The target was a cystatin domain-containing protein from Kalanchoe fedtschenkoi.

Target sequence: MNFKAQFILFLSLFARYVSGYIQDEKLDLNDVPKWIRIKNLQDPHVLTIARFAISQFDMETGSKLRFINVVTGYRQIIEGMNYRLIIRAEDCRAHTATNYEAFVYEQDAKQYKHLMYFRKALDDNSQE

Starting minibinder sequence: DEEEEEKELIDILYKQIPILREKLKKEPTPELATAFSFLFIIITKLAKSNPKFLPVLKRIKEMSKEFITDRPHYSYPFPEEQ

All structures and binding effects here were computed, not measured, and only experiments could confirm them.

## Mutant 1: Phe78 to Leu

The binder's loop residue Phe78 lay against the target's Tyr74, Arg84 and Ile86. With Leu in its place, predicted affinity fell below that of the starting sequence, which remained the working design. Leu78 reached only Tyr74, and the binder shifted. The broad aromatic ring probably spanned this strand surface better than the smaller side chain could.

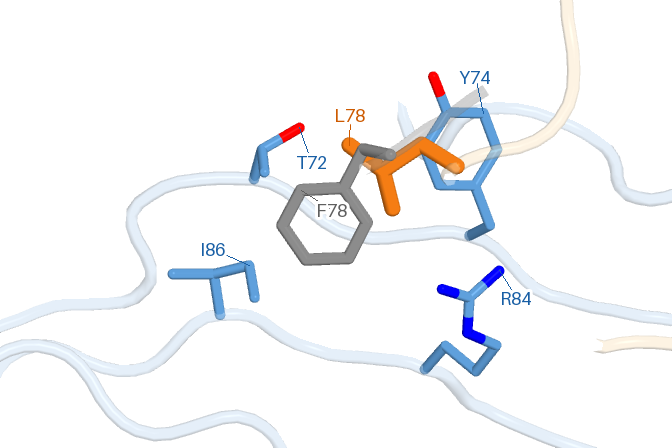
Phe78 to Leu beside the target's Thr72, Tyr74, Arg84 and Ile86, with the old side chain gray, the new one orange and target residues blue. Here and below, any dashes link polar atoms that lie close in one sampled model; the text follows the consensus of the predictions, so the two can differ.

## Mutant 2: Ala33 to Thr

Ala33, in the binder's second helix, sat against the target's Phe103, Met116 and Tyr117. With Thr there, binding was presumably maintained, and the replacement was not kept. Thr33 touched only Phe103. The binder settled differently, its first helix gaining contacts with the target's Phe14 and Val18, which may have offset the losses.

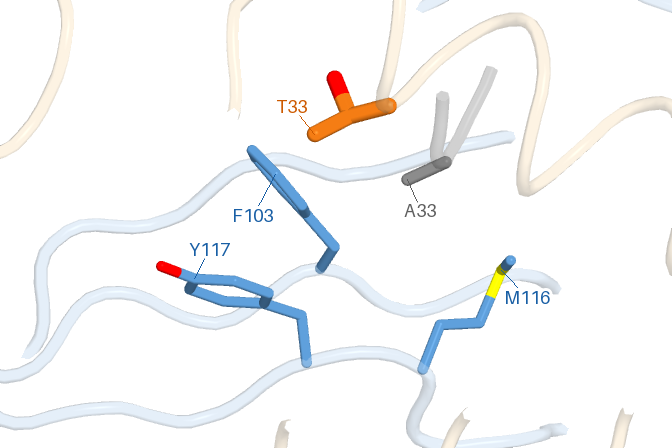
Ala33 to Thr, with the target's Phe103, Met116 and Tyr117.

## Mutant 3: Glu80 to Asp

The binder's loop residue Glu80 only grazed the target's Tyr74. Shortening it to Asp left the predicted hold neither tighter nor looser, and Glu stayed. Asp80 had no lasting contact, though the binder's Lys65 gained a salt bridge to the target's Glu60. The replacement preserved the charge and probably gave up little.

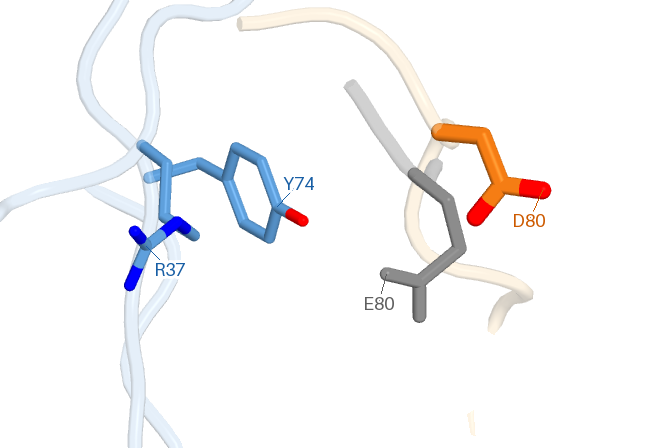
Glu80 to Asp, with the target's Arg37 and Tyr74.

## Mutant 4: Pro79 to Gln

Pro79, in the same binder loop, rested on the target's Trp35. The prediction was that Gln would leave binding essentially untouched, so Pro stayed. Gln79 made no persistent contact. Proline often stacks well on aromatic rings, but this pairing apparently contributed little.

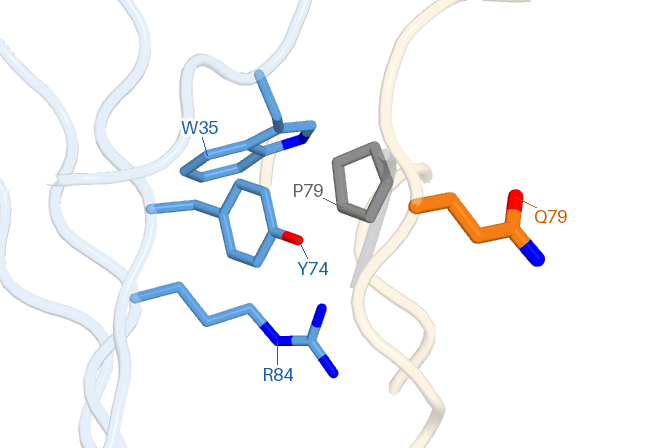
Pro79 to Gln, with the target's Trp35, Tyr74 and Arg84.

## Mutant 5: Ile68 to Met

Ile68, just after the binder's third helix, nestled against the target's Phe57, Glu60 and Leu115. Installing Met gave an equivalent binder in the model, and it was not adopted. Met68 merely brushed Glu60 and Thr61. New contacts from the binder's Pro30 and Leu32 to the target's Phe103 and Phe7, respectively, may have compensated.

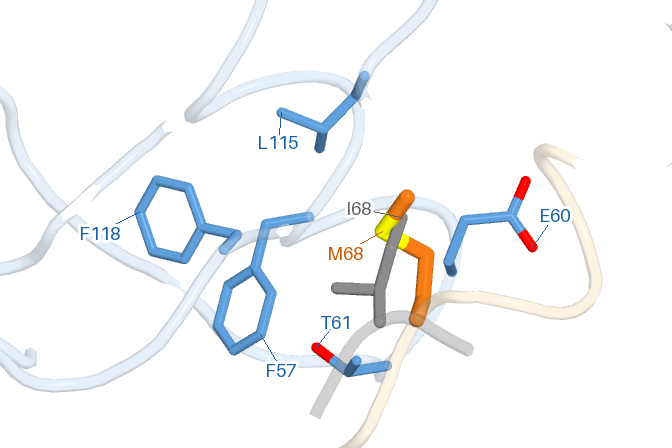
Ile68 to Met, with the target's Phe57, Glu60, Thr61, Leu115 and Phe118.

## Mutant 6: Pro72 to Phe

Pro72, in the binder's short strand, touched the target's Leu122. The Phe mutant's computed grip was looser than before, and it was dropped. Phe72 found no stable partner, while the binder's Phe40 and Ile68 lost the target's Met116 and Leu115, respectively. Proline's restricted backbone may have helped hold this segment in place.

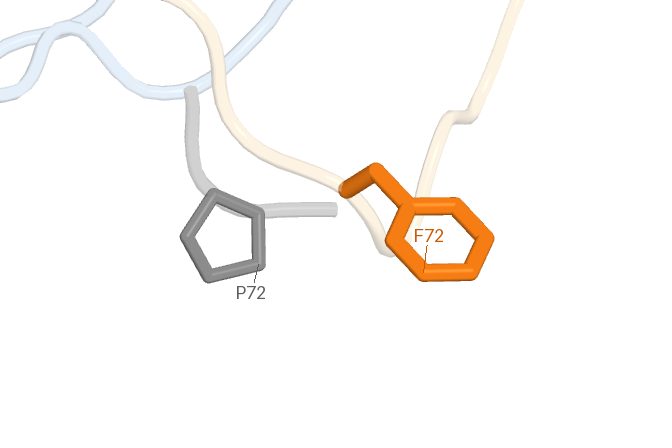
Pro72 to Phe, with the old binder laid onto the new pose and no target residue near enough to draw.

## Mutant 7: Phe38 to Leu

Phe38, in the binder's second helix, met the target's hydrophobic Leu27, Leu29, Val32 and Ile78. The Leu mutant's affinity probably stayed level with the working design's, and Phe was retained. Leu38 only skimmed those residues. The binder repositioned, with changes that included a hydrogen bond from its Arg21 to the target's Met116 backbone, perhaps balancing the poorer fit.

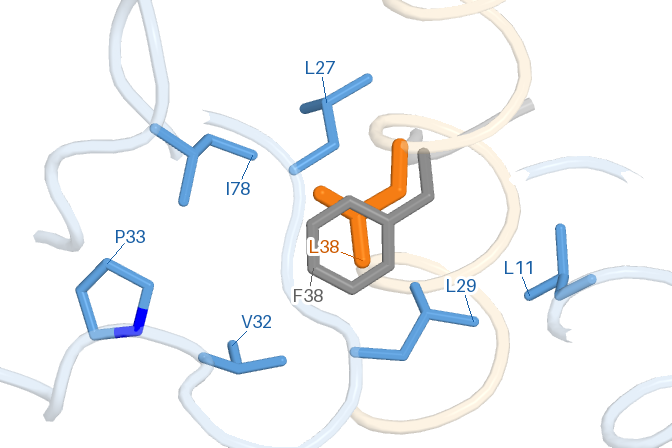
Phe38 to Leu, with the target's Leu11, Leu27, Leu29, Val32, Pro33 and Ile78.

## Mutant 8: Pro28 to Leu

Pro28, in the loop before the binder's second helix, lay against the target's Tyr117 and Arg119. With Leu there, predicted binding was enhanced, and this mutant became the working design. The binder shifted, and Leu28 kept both contacts while adding a backbone hydrogen bond to Arg119. Replacing proline frees the backbone and supplies an amide hydrogen, either of which could have allowed that bond.

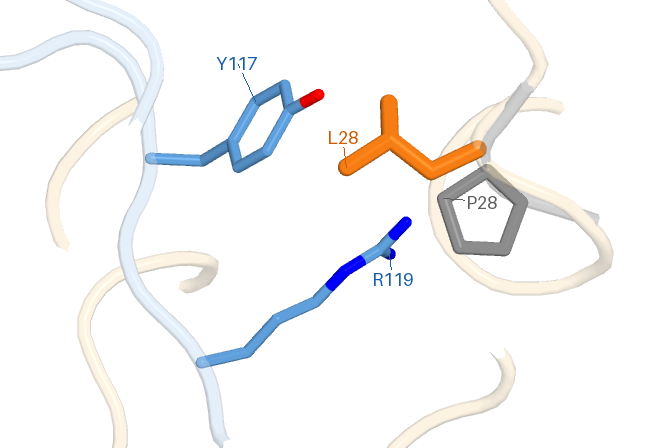
Pro28 to Leu, with the target's Tyr117 and Arg119 and the old binder laid onto the new pose.

## Mutant 9: His73 to Val

His73, in the binder's strand, touched the target's Arg119 and formed backbone hydrogen bonds with Lys120 and Leu122. Changing it to Val neither tightened nor loosened the modelled hold, and His stayed. Val73 kept the Arg119 contact and the Lys120 bond but lost the Leu122 bond. The histidine ring appeared dispensable, perhaps because valine also suits a strand.

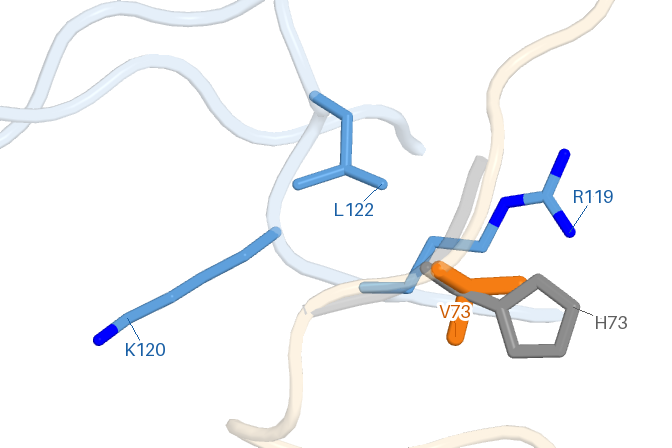
His73 to Val, with the target's Arg119, Lys120 and Leu122.

## Mutant 10: Arg71 to Gln

The binder's loop residue Arg71 made glancing contact with the target's Arg119 and Lys120. Gln was predicted to leave binding much as it was and was not carried forward. Gln71 grazed the same residues. Removing a positive charge near them brought no evident benefit, suggesting that any repulsion had been weak.

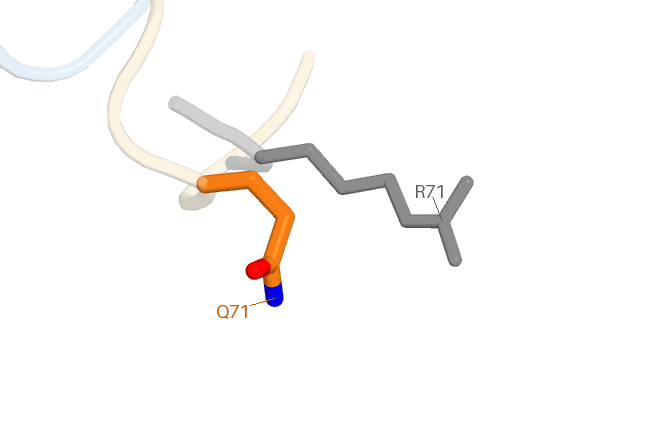
Arg71 to Gln, with no target residue close enough to appear.

## Mutant 11: Gln82 to Met

Gln82, the binder's last residue, had no lasting contact with the target. With Met installed, the binder was computed to be equivalent, and Gln stayed. Met82 did not engage the target either, probably because the chain end was too loosely held.

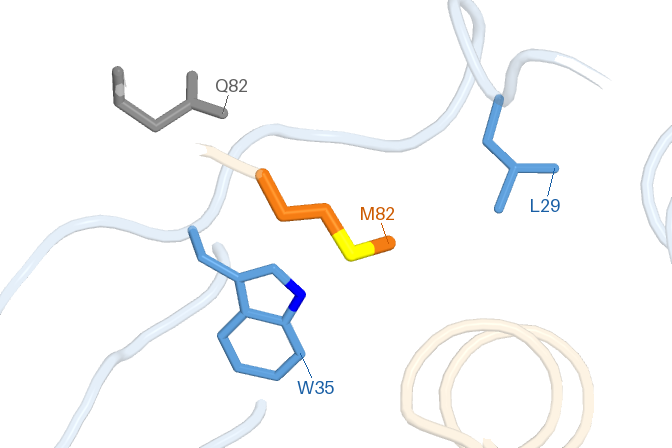
Gln82 to Met, with the target's Leu29 and Trp35 and the old binder laid onto the new pose.

## Mutant 12: Pro30 to Tyr

Pro30, at the start of the binder's second helix, lightly touched the target's Arg84. The Tyr mutant's predicted grip was looser than the working design's, and it was discarded. Tyr30 reached the target's Trp35, but the binder's Phe40 lost Met116. Proline suits the first turn of a helix, and a bulky ring there may have disturbed how the helix sat.

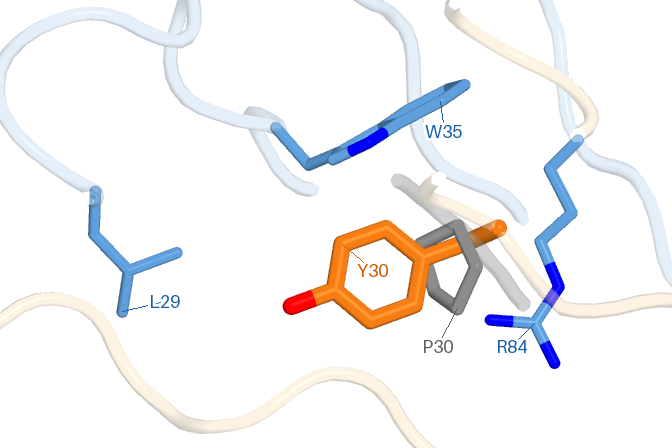
Pro30 to Tyr, with the target's Leu29, Trp35 and Arg84.

## Mutant 13: Glu5 to Lys

Glu5, in the binder's first helix, had no persistent partner on the target. With Lys there, predicted affinity rose above the working design's, and the replacement joined Leu28. Lys5 only brushed the target's Tyr17, too little to explain the gain. A positive charge may have eased repulsion within the binder's very acidic opening stretch.

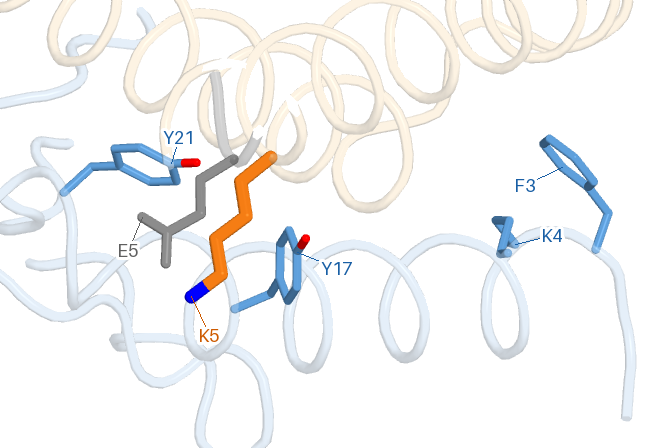
Glu5 to Lys, with the target's Phe3, Lys4, Tyr17 and Tyr21.

## Mutant 14: Phe36 to Trp

Phe36, in the binder's second helix, rested on the target's Met116. With Trp applied, binding was presumably enhanced, and this mutant became the working design. Trp36 kept that contact, while the binder's Phe38 gained the target's Ala15 and Leu27, and its Ile41 gained Glu79. The larger ring may have seated the whole helix more snugly.

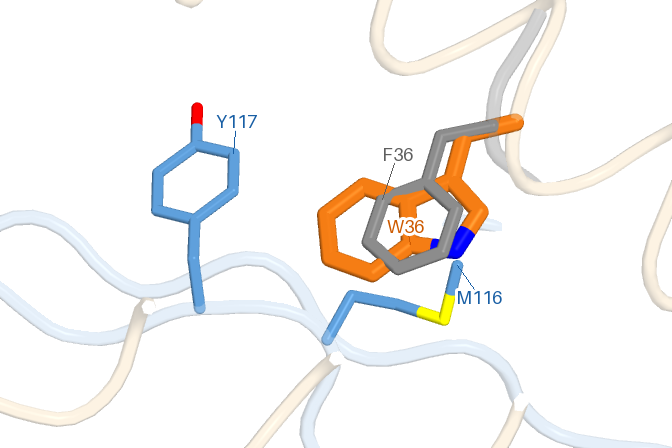
Phe36 to Trp, with the target's Met116 and Tyr117.

## Mutant 15: Thr44 to Ile

Thr44, further along that binder helix, by now only grazed the target's Gln107. Changing it to Ile tightened the computed hold, and the replacement was carried forward. Ile44 lightly touched Tyr105, Gln107 and Tyr112, and the binder's Pro30 rested more firmly on the target's Arg84. A larger, nonpolar side chain probably suited the tyrosine rings, although its contacts were faint.

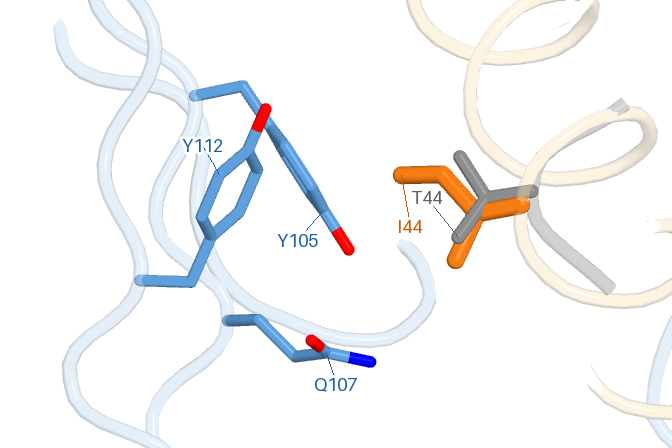
Thr44 to Ile, with the target's Tyr105, Gln107 and Tyr112.

## Mutant 16: Phe67 to Leu

Phe67, ending the binder's third helix, lay against the target's Tyr117 and shared a backbone hydrogen bond with Phe118. Leu was predicted to compromise binding severely and was rejected. Leu67 kept both interactions, so its own contacts did not explain the drop. However, the binder's Leu28 lost its bond to the target's Arg119, and Pro30 lost Arg84, hinting that the ring had supported that region.

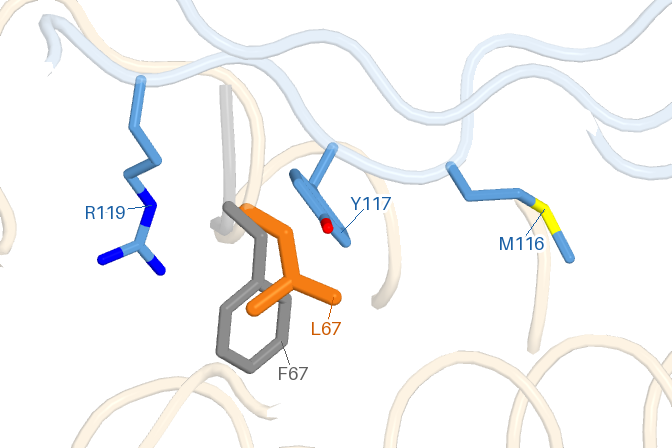
Phe67 to Leu, with the target's Met116, Tyr117 and Arg119.

## Mutant 17: Lys45 to Tyr

Lys45, in the binder's second helix, lay against the target's Ile22 and Leu27 and formed salt bridges with Asp24 and Glu79. With Tyr installed, the model gave a far inferior binder, and Lys stayed. The complex rearranged: Tyr45 met the target's Phe3 and Phe7 instead, and the binder's Leu9 left Phe14, Tyr17 and Tyr21. Neutral tyrosine could not replace the salt bridges, which had probably anchored this region.

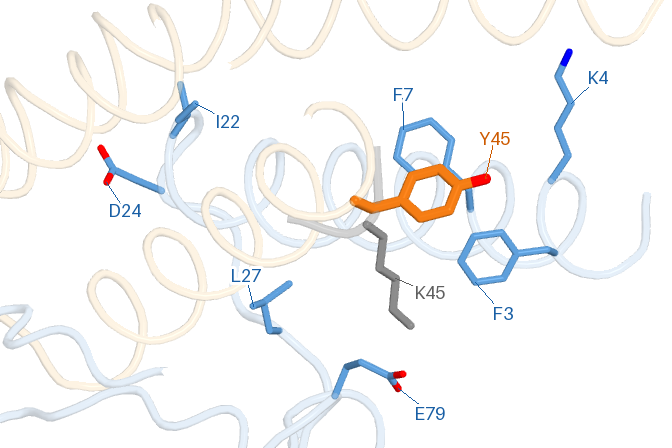
Lys45 to Tyr, with the target's Phe3, Lys4, Phe7, Ile22, Asp24, Leu27 and Glu79.

## Mutant 18: Pro30 to Trp

The binder's Pro30 now rested on the target's Arg84. The Trp mutant's predicted grip was much looser than before, and it was set aside. Trp30 touched both Arg84 and Trp35, but the binder's Thr34 lost its hydrogen bond to the target's Gln76, and Phe38 lost Ala15. As with Tyr, reaching Trp35 seemed to come at the expense of the helix's fit.

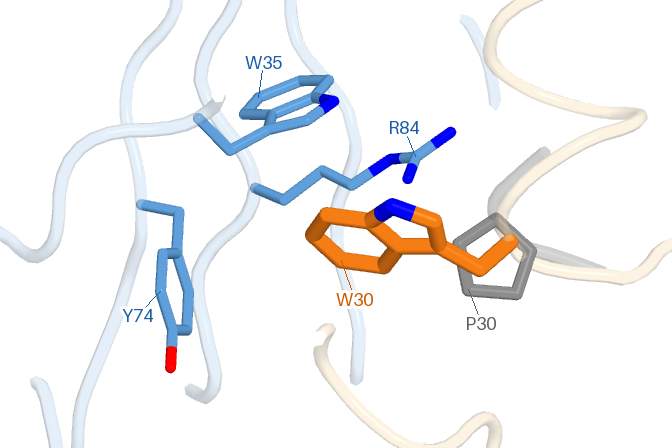
Pro30 to Trp, with the target's Trp35, Tyr74 and Arg84.

## Mutant 19: His73 to Val

Val was tried again at the binder's His73, which still touched the target's Arg119 and paired with the Lys120 and Leu122 backbone. Predicted affinity stayed level with the working design's, so His remained. Val73 kept the Arg119 contact but lost both hydrogen bonds, while the binder's Tyr74 picked up Leu122. The pairing here was apparently not essential.

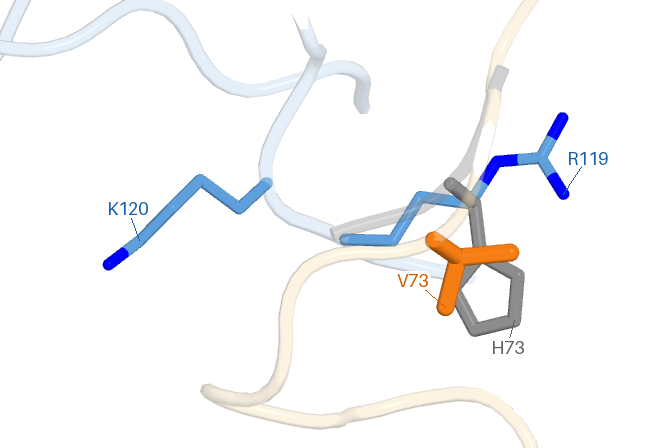
His73 to Val, with the target's Arg119 and Lys120.

## The final design

Mutant 15 was the best overall, combining Glu5 to Lys, Pro28 to Leu, Phe36 to Trp and Thr44 to Ile. It was predicted to bind far better than the starting design, with a confidently modelled interface.

Final sequence: DEEEKEKELIDILYKQIPILREKLKKELTPELATAWSFLFIIIIKLAKSNPKFLPVLKRIKEMSKEFITDRPHYSYPFPEEQ

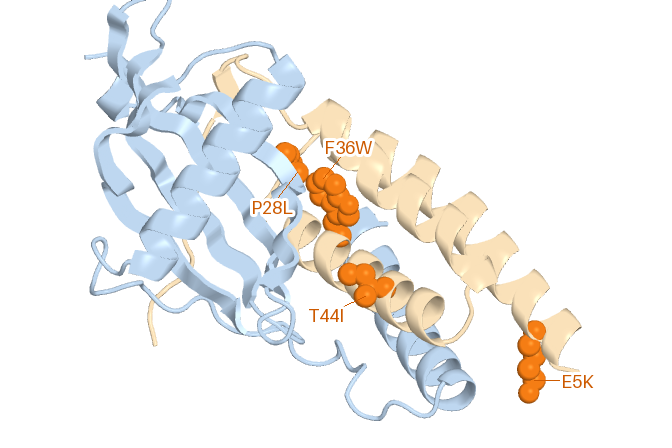
The whole final complex, with the target pale blue, the binder pale orange and the side chains that differ from the start as orange spheres.

## What the predictions favored

The predictions favored a broad hydrophobic interface with polar anchors. The binder's Leu9, Ile12, Leu13, Ile19, Leu20, Leu39, Ile42 and Leu46 covered the target's helical surface from Phe3 to Tyr21, though none was varied. Against the target's strands, the favored binder residues were Trp36 on Met116, nonpolar Ile44 near Tyr105 and Tyr112, aromatic Phe67 on Tyr117, and aromatic Phe78 across Tyr74, Arg84 and Ile86.

The main polar anchor appeared to be the binder's positively charged Lys45, between the target's Asp24 and Glu79. Leu was preferred to Pro at binder position 28, where it formed a backbone hydrogen bond to the target's Arg119, and Lys to Glu at position 5, for less certain reasons. Binder positions 33, 38, 68, 71, 73, 79, 80 and 82 tolerated the replacements tried, without predicted gain.

The predictions argued against trading the binder's Pro30 or Pro72 for an aromatic residue, shrinking Phe67 or Phe78 to Leu, and exchanging the charge of Lys45 for a neutral ring.